# Nanobody mutations against a Bradyrhizobium DUF6894 protein

A single histidine stood on the helix of this binding site, with aromatic strand residues and acidic loops nearby. It belonged to the target, a DUF6894 domain-containing protein from Bradyrhizobium, and the binder was a nanobody. Nothing here was measured: the structures were predicted, and every statement about binding was inferred from them.

Target sequence: MPRYYFHYRDGSSIFEDVVGEVFADASLAIQHATKIARELVRGGEPTNAAIVVVEGGQHLFEVPLGEQGD

Starting nanobody, numbered sequentially rather than by an antibody scheme: QVQLQESGGGLVQAGGSLRLSCTYSGQTRGVAAVGWFRQAPGKERETVATIEIYRGRTQYADAVKGRFTISRDNAKDTVYLEMNSLKPEDTAVYYCASRSIFRASPEFDNWGQGTQVTVSS

Predicted complex (target, then binder):
Amino acid sequence: MPRYYFHYRDGSSIFEDVVGEVFADASLAIQHATKIARELVRGGEPTNAAIVVVEGGQHLFEVPLGEQGD
Amino acid sequence: QVQLQESGGGLVQAGGSLRLSCTYSGQTRGVAAVGWFRQAPGKERETVATIEIYRGRTQYADAVKGRFTISRDNAKDTVYLEMNSLKPEDTAVYYCASRSIFRASPEFDNWGQGTQVTVSS
Repeated sequence: MPRYYFHYRDGSSIFEDVVGEVFADASLAIQHATKIARELVRGGEPTNAAIVVVEGGQHLFEVPLGEQGD
Repeated sequence: QVQLQESGGGLVQAGGSLRLSCTYSGQTRGVAAVGWFRQAPGKERETVATIEIYRGRTQYADAVKGRFTISRDNAKDTVYLEMNSLKPEDTAVYYCASRSIFRASPEFDNWGQGTQVTVSS
């Protein structure tokens, strides 16, 4: 199963996930990124930040915090 | 990476109180939960209490319910364990640990050095 990485982007700054997490497919990884984003919104992180989903060195998807209604 | 530092341990008589502090630093945005764990000599490490950093939900081991309170101060990146009505069986090394928001597993994967709590009879 592929390993996906969930980096936190805040403007031009990236806080890297150096461990990653294994999921059966990208759809599950995106669900996980959405959960991370929602928790960060609850913690007061800026809405212009995002979780960047990476697999095999490729940027697959970006989950913006601003689209995570609570 | 996140660094954890425990403080507040010591020697106290039975029935007494202590307050432990766990300060986390580094990539603190990635801390989803902090827990206190303890290990007495010759025993396995056990969960004492946990707190979710963003939601504030707490959990306690049965042996400490009503006596211990876990709390957070997110402005200071600090989690506290207030220990009251201490008993000799509470004697252990107490560890602070964190769980990453980026992990699907509930496992606490980042650990402090530990602080000794000794409760004399």

At the start, CDR1 lay against the target's strands and CDR2 against its helix. CDR3 reached both, along with an acidic loop, and its F102 made a backbone hydrogen bond to that histidine, the target's H32. Each mutant was made from the running best and compared with it.

1. I101V/R103K shortened two CDR3 side chains. I101 had packed against the target's I36, E39 and L40, while R103 formed salt bridges with the target's D17 and E21 and rested on V19 and G20. Predicted binding was weaker, and the starting design stayed. The mutant had no reliable pose, so the loss could not be traced to either mutation.

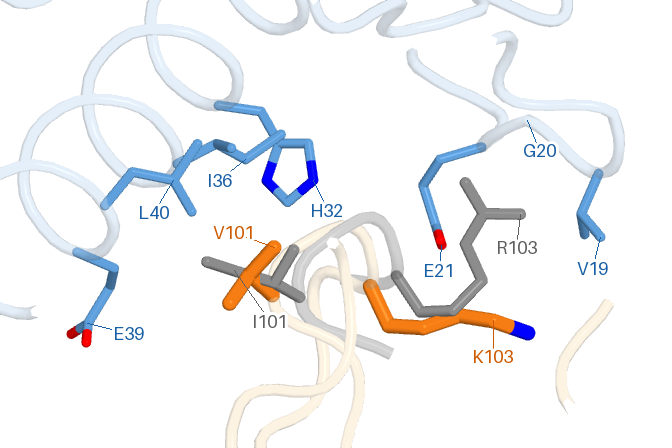
I101V/R103K near the target's V19, E21, I36 and E39, with old side chains in gray, new ones in orange and target residues in blue. Dashes in these pictures mark polar contacts in a single prediction; the description keeps to bonds found in a majority of the models.

2. R103K came next on its own, keeping the positive charge that had paired with the target's D17 and E21. It was expected to hurt. Again no dependable pose emerged. Lysine's compact amine probably could not span two carboxylates as arginine's broad guanidinium group did.

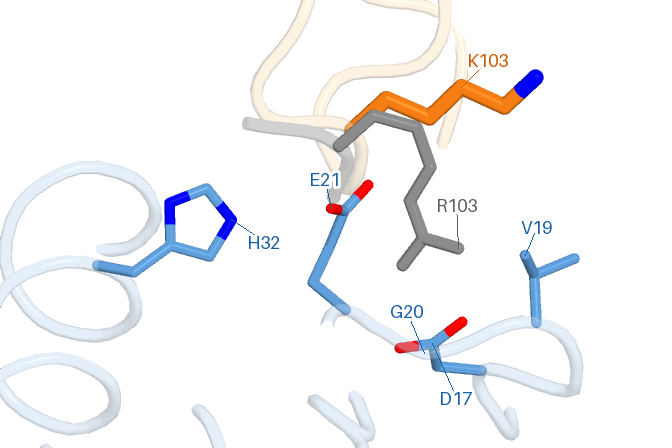
R103K beside the target's D17, V19 and E21.

3. Y54E/R55S/I101W altered three residues facing the target's helix. Y54 had touched E39 and G43 there, R55 lay against the like-charged R42, and I101 covered I36, E39 and L40. The combination was predicted to be damaging, and its placement was uncertain. An acid near the target's E39 or a bulky tryptophan could have been responsible, but neither was tested alone.

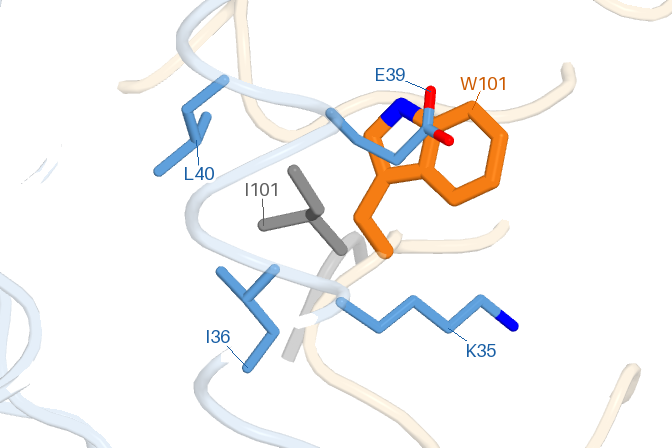
I101W with the target's K35, I36, E39 and L40.

4. R103Y put an aromatic ring in place of the arginine that bridged the target's D17 and E21. Predicted binding was reduced, with no convincing pose. Tyrosine can donate a hydrogen bond, but it presumably could not stand in for a charged group between two acids.

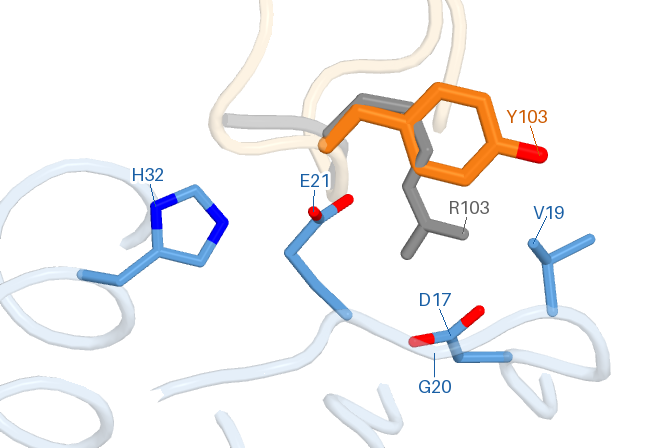
R103Y near the target's D17, G20 and E21.

5. R29L moved to CDR1, where the arginine had packed on the target's Y8, F15 and E45 and formed salt bridges with D10 and E45. This mutation was expected to help, and it became the running best. Leucine gave up the salt bridges, kept the packing and added the target's L40. A nonpolar side chain apparently suited this greasy patch, while exposed salt bridges often contribute little.

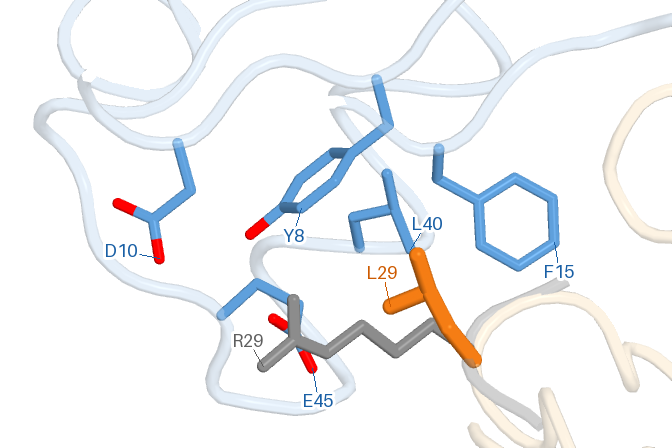
R29L among the target's Y8, D10, F15, L40 and E45.

6. R103L tried leucine in CDR3, where R103 still paired with the target's D17 and E21 and packed on V19 and E21. Predicted binding was much weaker. The model could not place the mutant reliably. Leucine offered the acids no partner, which likely outweighed any nonpolar contact with V19.

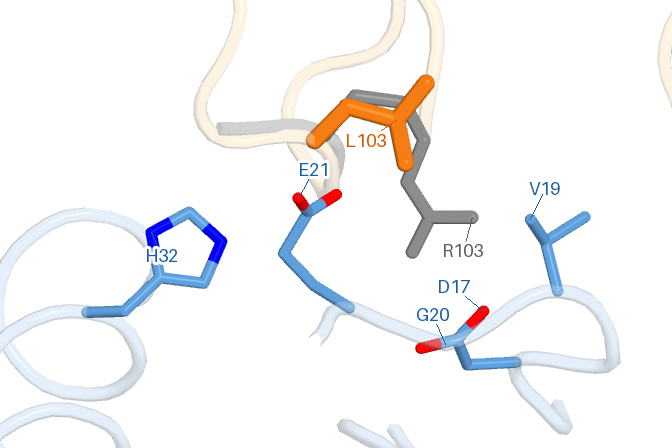
R103L next to the target's D17, V19 and E21.

7. R103Y returned, now with L29 in place, again replacing the partner of the target's D17 and E21. It was predicted to be severely damaging and gave no trustworthy pose. Better packing in CDR1 evidently could not make up for the missing arginine.

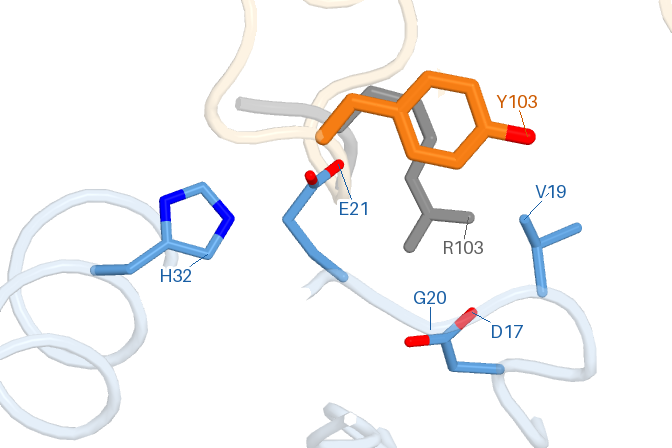
R103Y with the target's D17, V19, G20 and E21.

8. L29R/F102Y/A104S restored the CDR1 arginine and added two hydroxyls to CDR3. L29 had covered the target's Y8, F15, L40 and E45; F102 packed on F15 and I36; and A104 touched E21 and hydrogen-bonded to it through the backbone. Predicted binding was reduced. S104 gained another hydrogen bond to the target's E21, but R29 recovered its salt bridges while losing the aromatic packing, Y102 lost F15, and R103 no longer packed on V19 or E21. Undoing R29L might alone have explained the result.

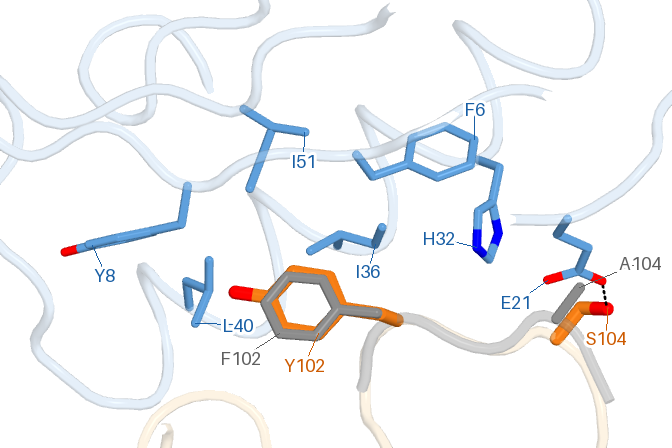
F102Y/A104S with the target's F6, E21, H32 and I36.

9. Q27Y replaced a CDR1 glutamine that rested on the target's F15. The change was expected to hurt, leaving the R29L design as the running best. Tyrosine touched the same F15 and found no new partner, so the contacts did not explain the loss.

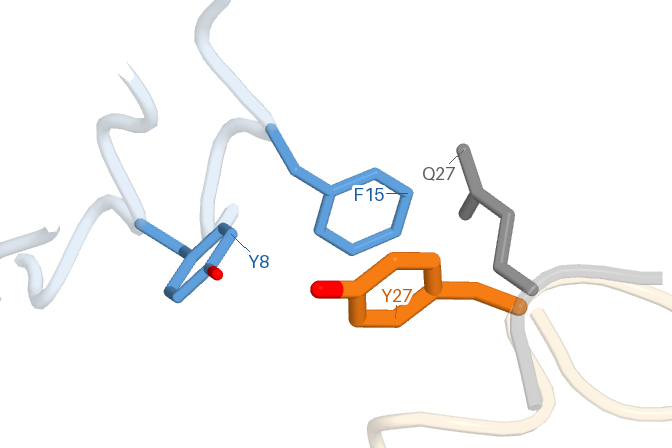
Q27Y beside the target's Y8 and F15.

10. A32S added a hydroxyl to a CDR1 residue with no steady contact on the target. Predicted binding was improved, and the mutation was carried forward. Serine made no steady contact either, but CDR3 shifted: I101 exchanged the target's L40 for K35, and F102 reached the target's I51. The benefit was probably indirect, through the way the loops settled.

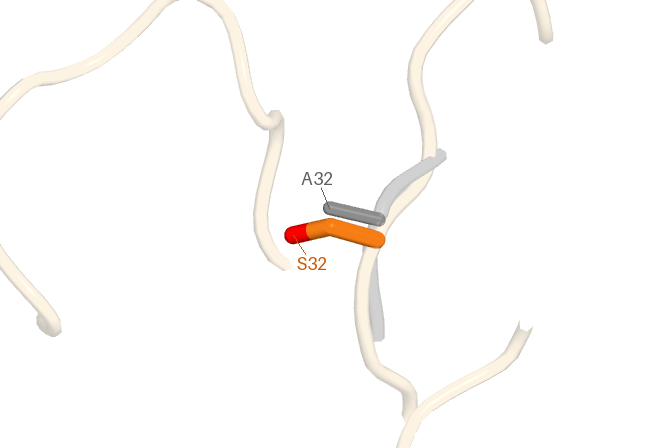
A32S on the nanobody, with no target residue close enough to be drawn.

11. L29H/R55K changed the leucine on the target's Y8, F15, L40 and E45, together with a CDR2 arginine that now bridged to the target's E39 and packed on R42. Predicted binding came out weaker. H29 kept the leucine's partners, whereas K55 lost the bridge and the packing yet stayed near R42's positive charge. F102 also traded the target's F6 and I51 for Y8, and I101 left K35. Either mutation could have carried the cost.

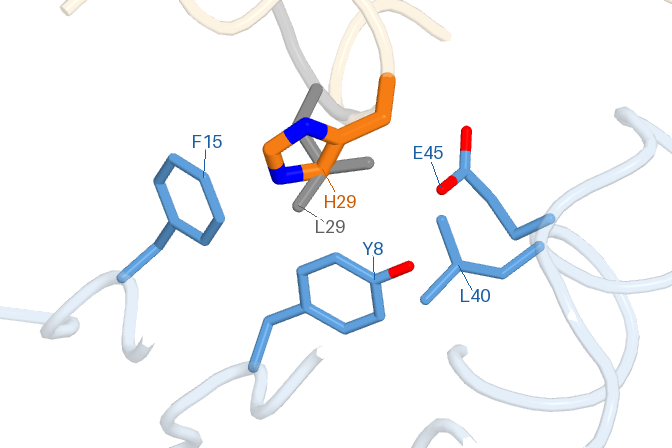
L29H among the target's Y8, F15, L40 and E45.

12. I101M/R103P replaced the isoleucine on the target's K35, I36 and E39, and the arginine paired with D17 and E21. The pair was expected to hurt badly, and no reliable pose was found. Proline removes the charge and constrains the backbone, a likely cause given the other mutants at 103, though methionine's share remained unknown.

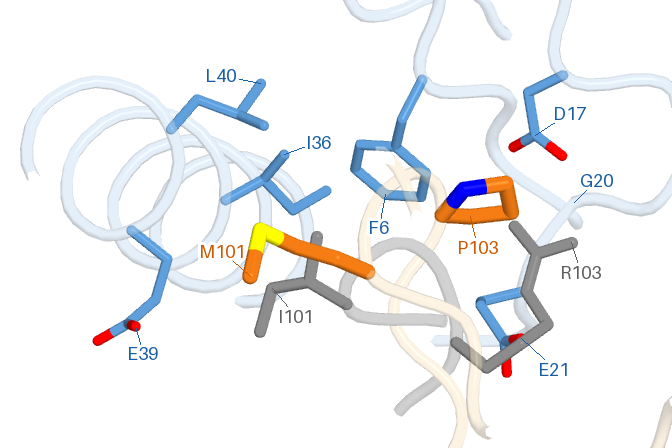
I101M/R103P laid onto the earlier design's pose, near the target's D17, E21, I36 and E39.

13. L29K put a flexible, charged chain where leucine had packed on the target's Y8, F15, L40 and E45. Predicted binding was far weaker. Lysine formed a salt bridge with E45 but packed only on Y8, and Y54, I101 and F102 each lost a contact, although I101 regained the target's L40. As with arginine, charge seemed a poor exchange for covering the nonpolar patch.

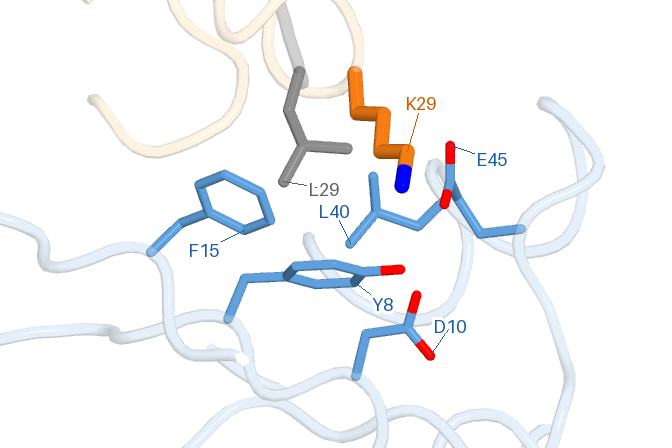
L29K with the target's Y8, F15, L40 and E45.

14. L29R/F102Y changed that same leucine and the phenylalanine now seated on the target's F6, I36 and I51. This was predicted to be damaging, so the design with L29 and S32 stayed. R29 bridged to the target's E45 but missed F15 and L40. Y102 kept the backbone bond to the target's H32 but packed only on I36. Its hydroxyl may have fitted poorly among nonpolar residues, though F102Y was never tested without L29R.

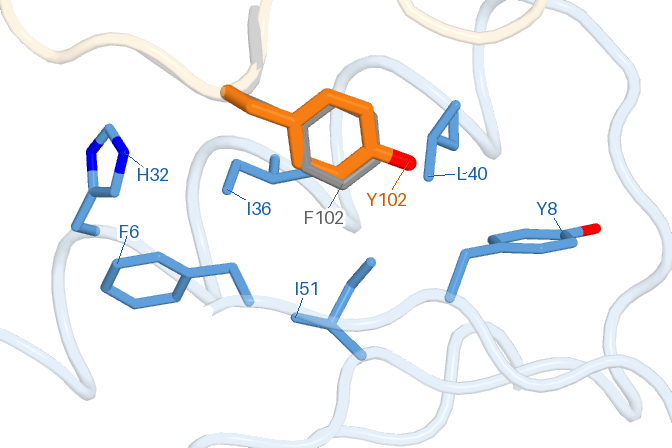
F102Y with the target's F6, H32, I36 and I51.

15. Q27R/Y54H replaced the glutamine on the target's F15 and the CDR2 tyrosine then touching the target's R42 and G43. Together they were predicted to be advantageous, giving a new running best. R27 kept F15 and hydrogen-bonded to the backbone of the target's E16. H54 kept its partners and added the target's E39, which S32 now also touched, while R55 lost its bridge to E39. Either new contact at 27 or 54 could have supplied the gain.

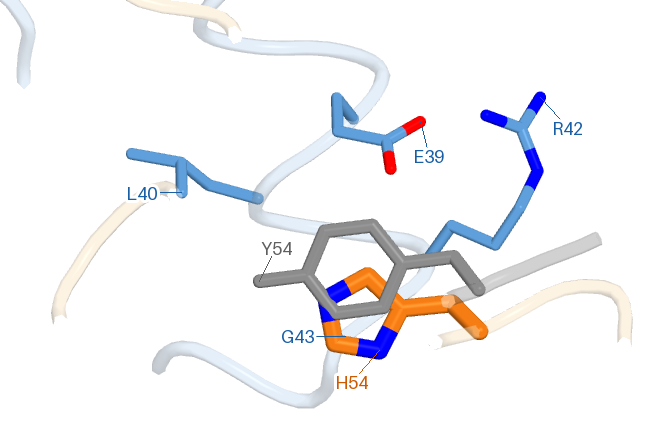
Y54H beside the target's E39, R42 and G43.

16. I101S/P106G removed the CDR3 isoleucine lying on the target's K35, I36 and E39, and a proline with no steady target contact. Predicted binding was reduced. S101 made hydrogen bonds with the target's K35 and E39, and F102 gained L40, but S32 and H54 both lost E39. Glycine made no steady contact and may have loosened the loop, though its effect was not isolated.

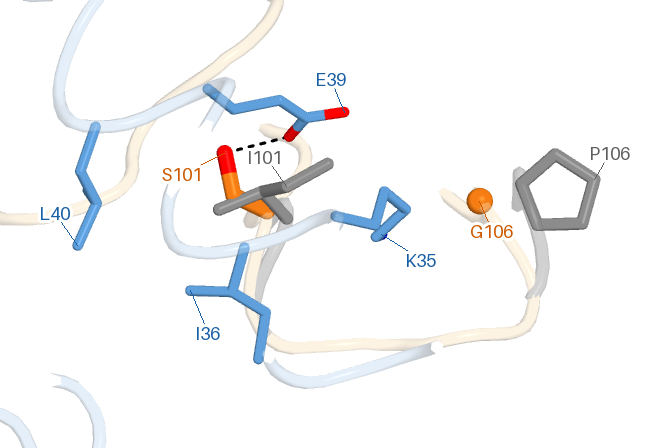
I101S/P106G with the target's K35, I36, E39 and L40.

17. G30S/I53R/I101S combined the same serine substitution with mutations in CDR1 and CDR2. G30 had only grazed the target's L40, I53 had no steady contact, and I101 lay on the target's K35, I36 and E39. Predicted binding was stronger, and all three were kept. S30 and F102 both gained the target's F15, S101 touched only E39, and R53 made no steady contact. Fuller coverage of F15 was a plausible reason, but no single mutation could be credited.

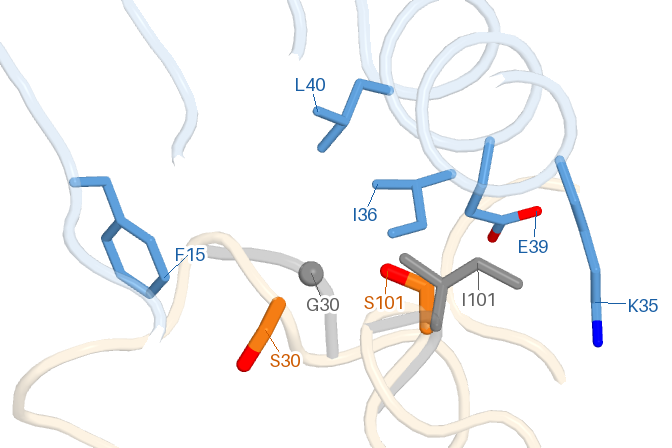
G30S/I101S near the target's F15, I36, E39 and L40.

That mutant was the best overall. It carried Q27R/R29L/G30S/A32S/I53R/Y54H/I101S, had a confidently modelled interface, and was predicted to bind much more strongly than the starting nanobody.

Final sequence: QVQLQESGGGLVQAGGSLRLSCTYSGRTLSVSAVGWFRQAPGKERETVATIERHRGRTQYADAVKGRFTISRDNAKDTVYLEMNSLKPEDTAVYYCASRSSFRASPEFDNWGQGTQVTVSS

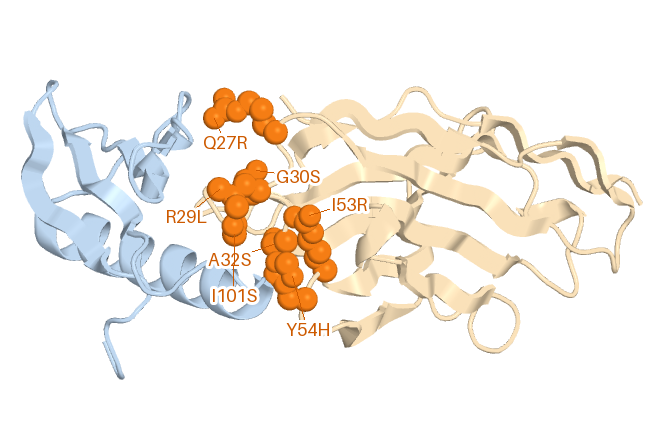
The final complex, with the target in pale blue, the nanobody in pale orange and side chains that differ from the start as orange spheres.

For this target, the predictions favored arginine at binder position 103, facing the target's D17 and E21; every mutant that replaced it lost a reliable pose, even with lysine. They favored leucine at 29, on the target's Y8, F15 and L40, over arginine or lysine. Phenylalanine at 102 packed on the target's F6, F15 and I36, and backbone hydrogen bonds from 102 and 104 tied CDR3 to the target's H32 and E21.

Around that core, serine at 32 was favored on its own. Binder R27, S30, R53, H54 and S101 were favored only in combinations, with R27 and S30 on the target's F15 and H54 and S101 on its E39. Position 101 did not need a large nonpolar side chain in that setting. The predictions argued against giving up R103, placing a charge at 29 or putting tyrosine at 27, and more tentatively against tyrosine at 102 and glycine at 106.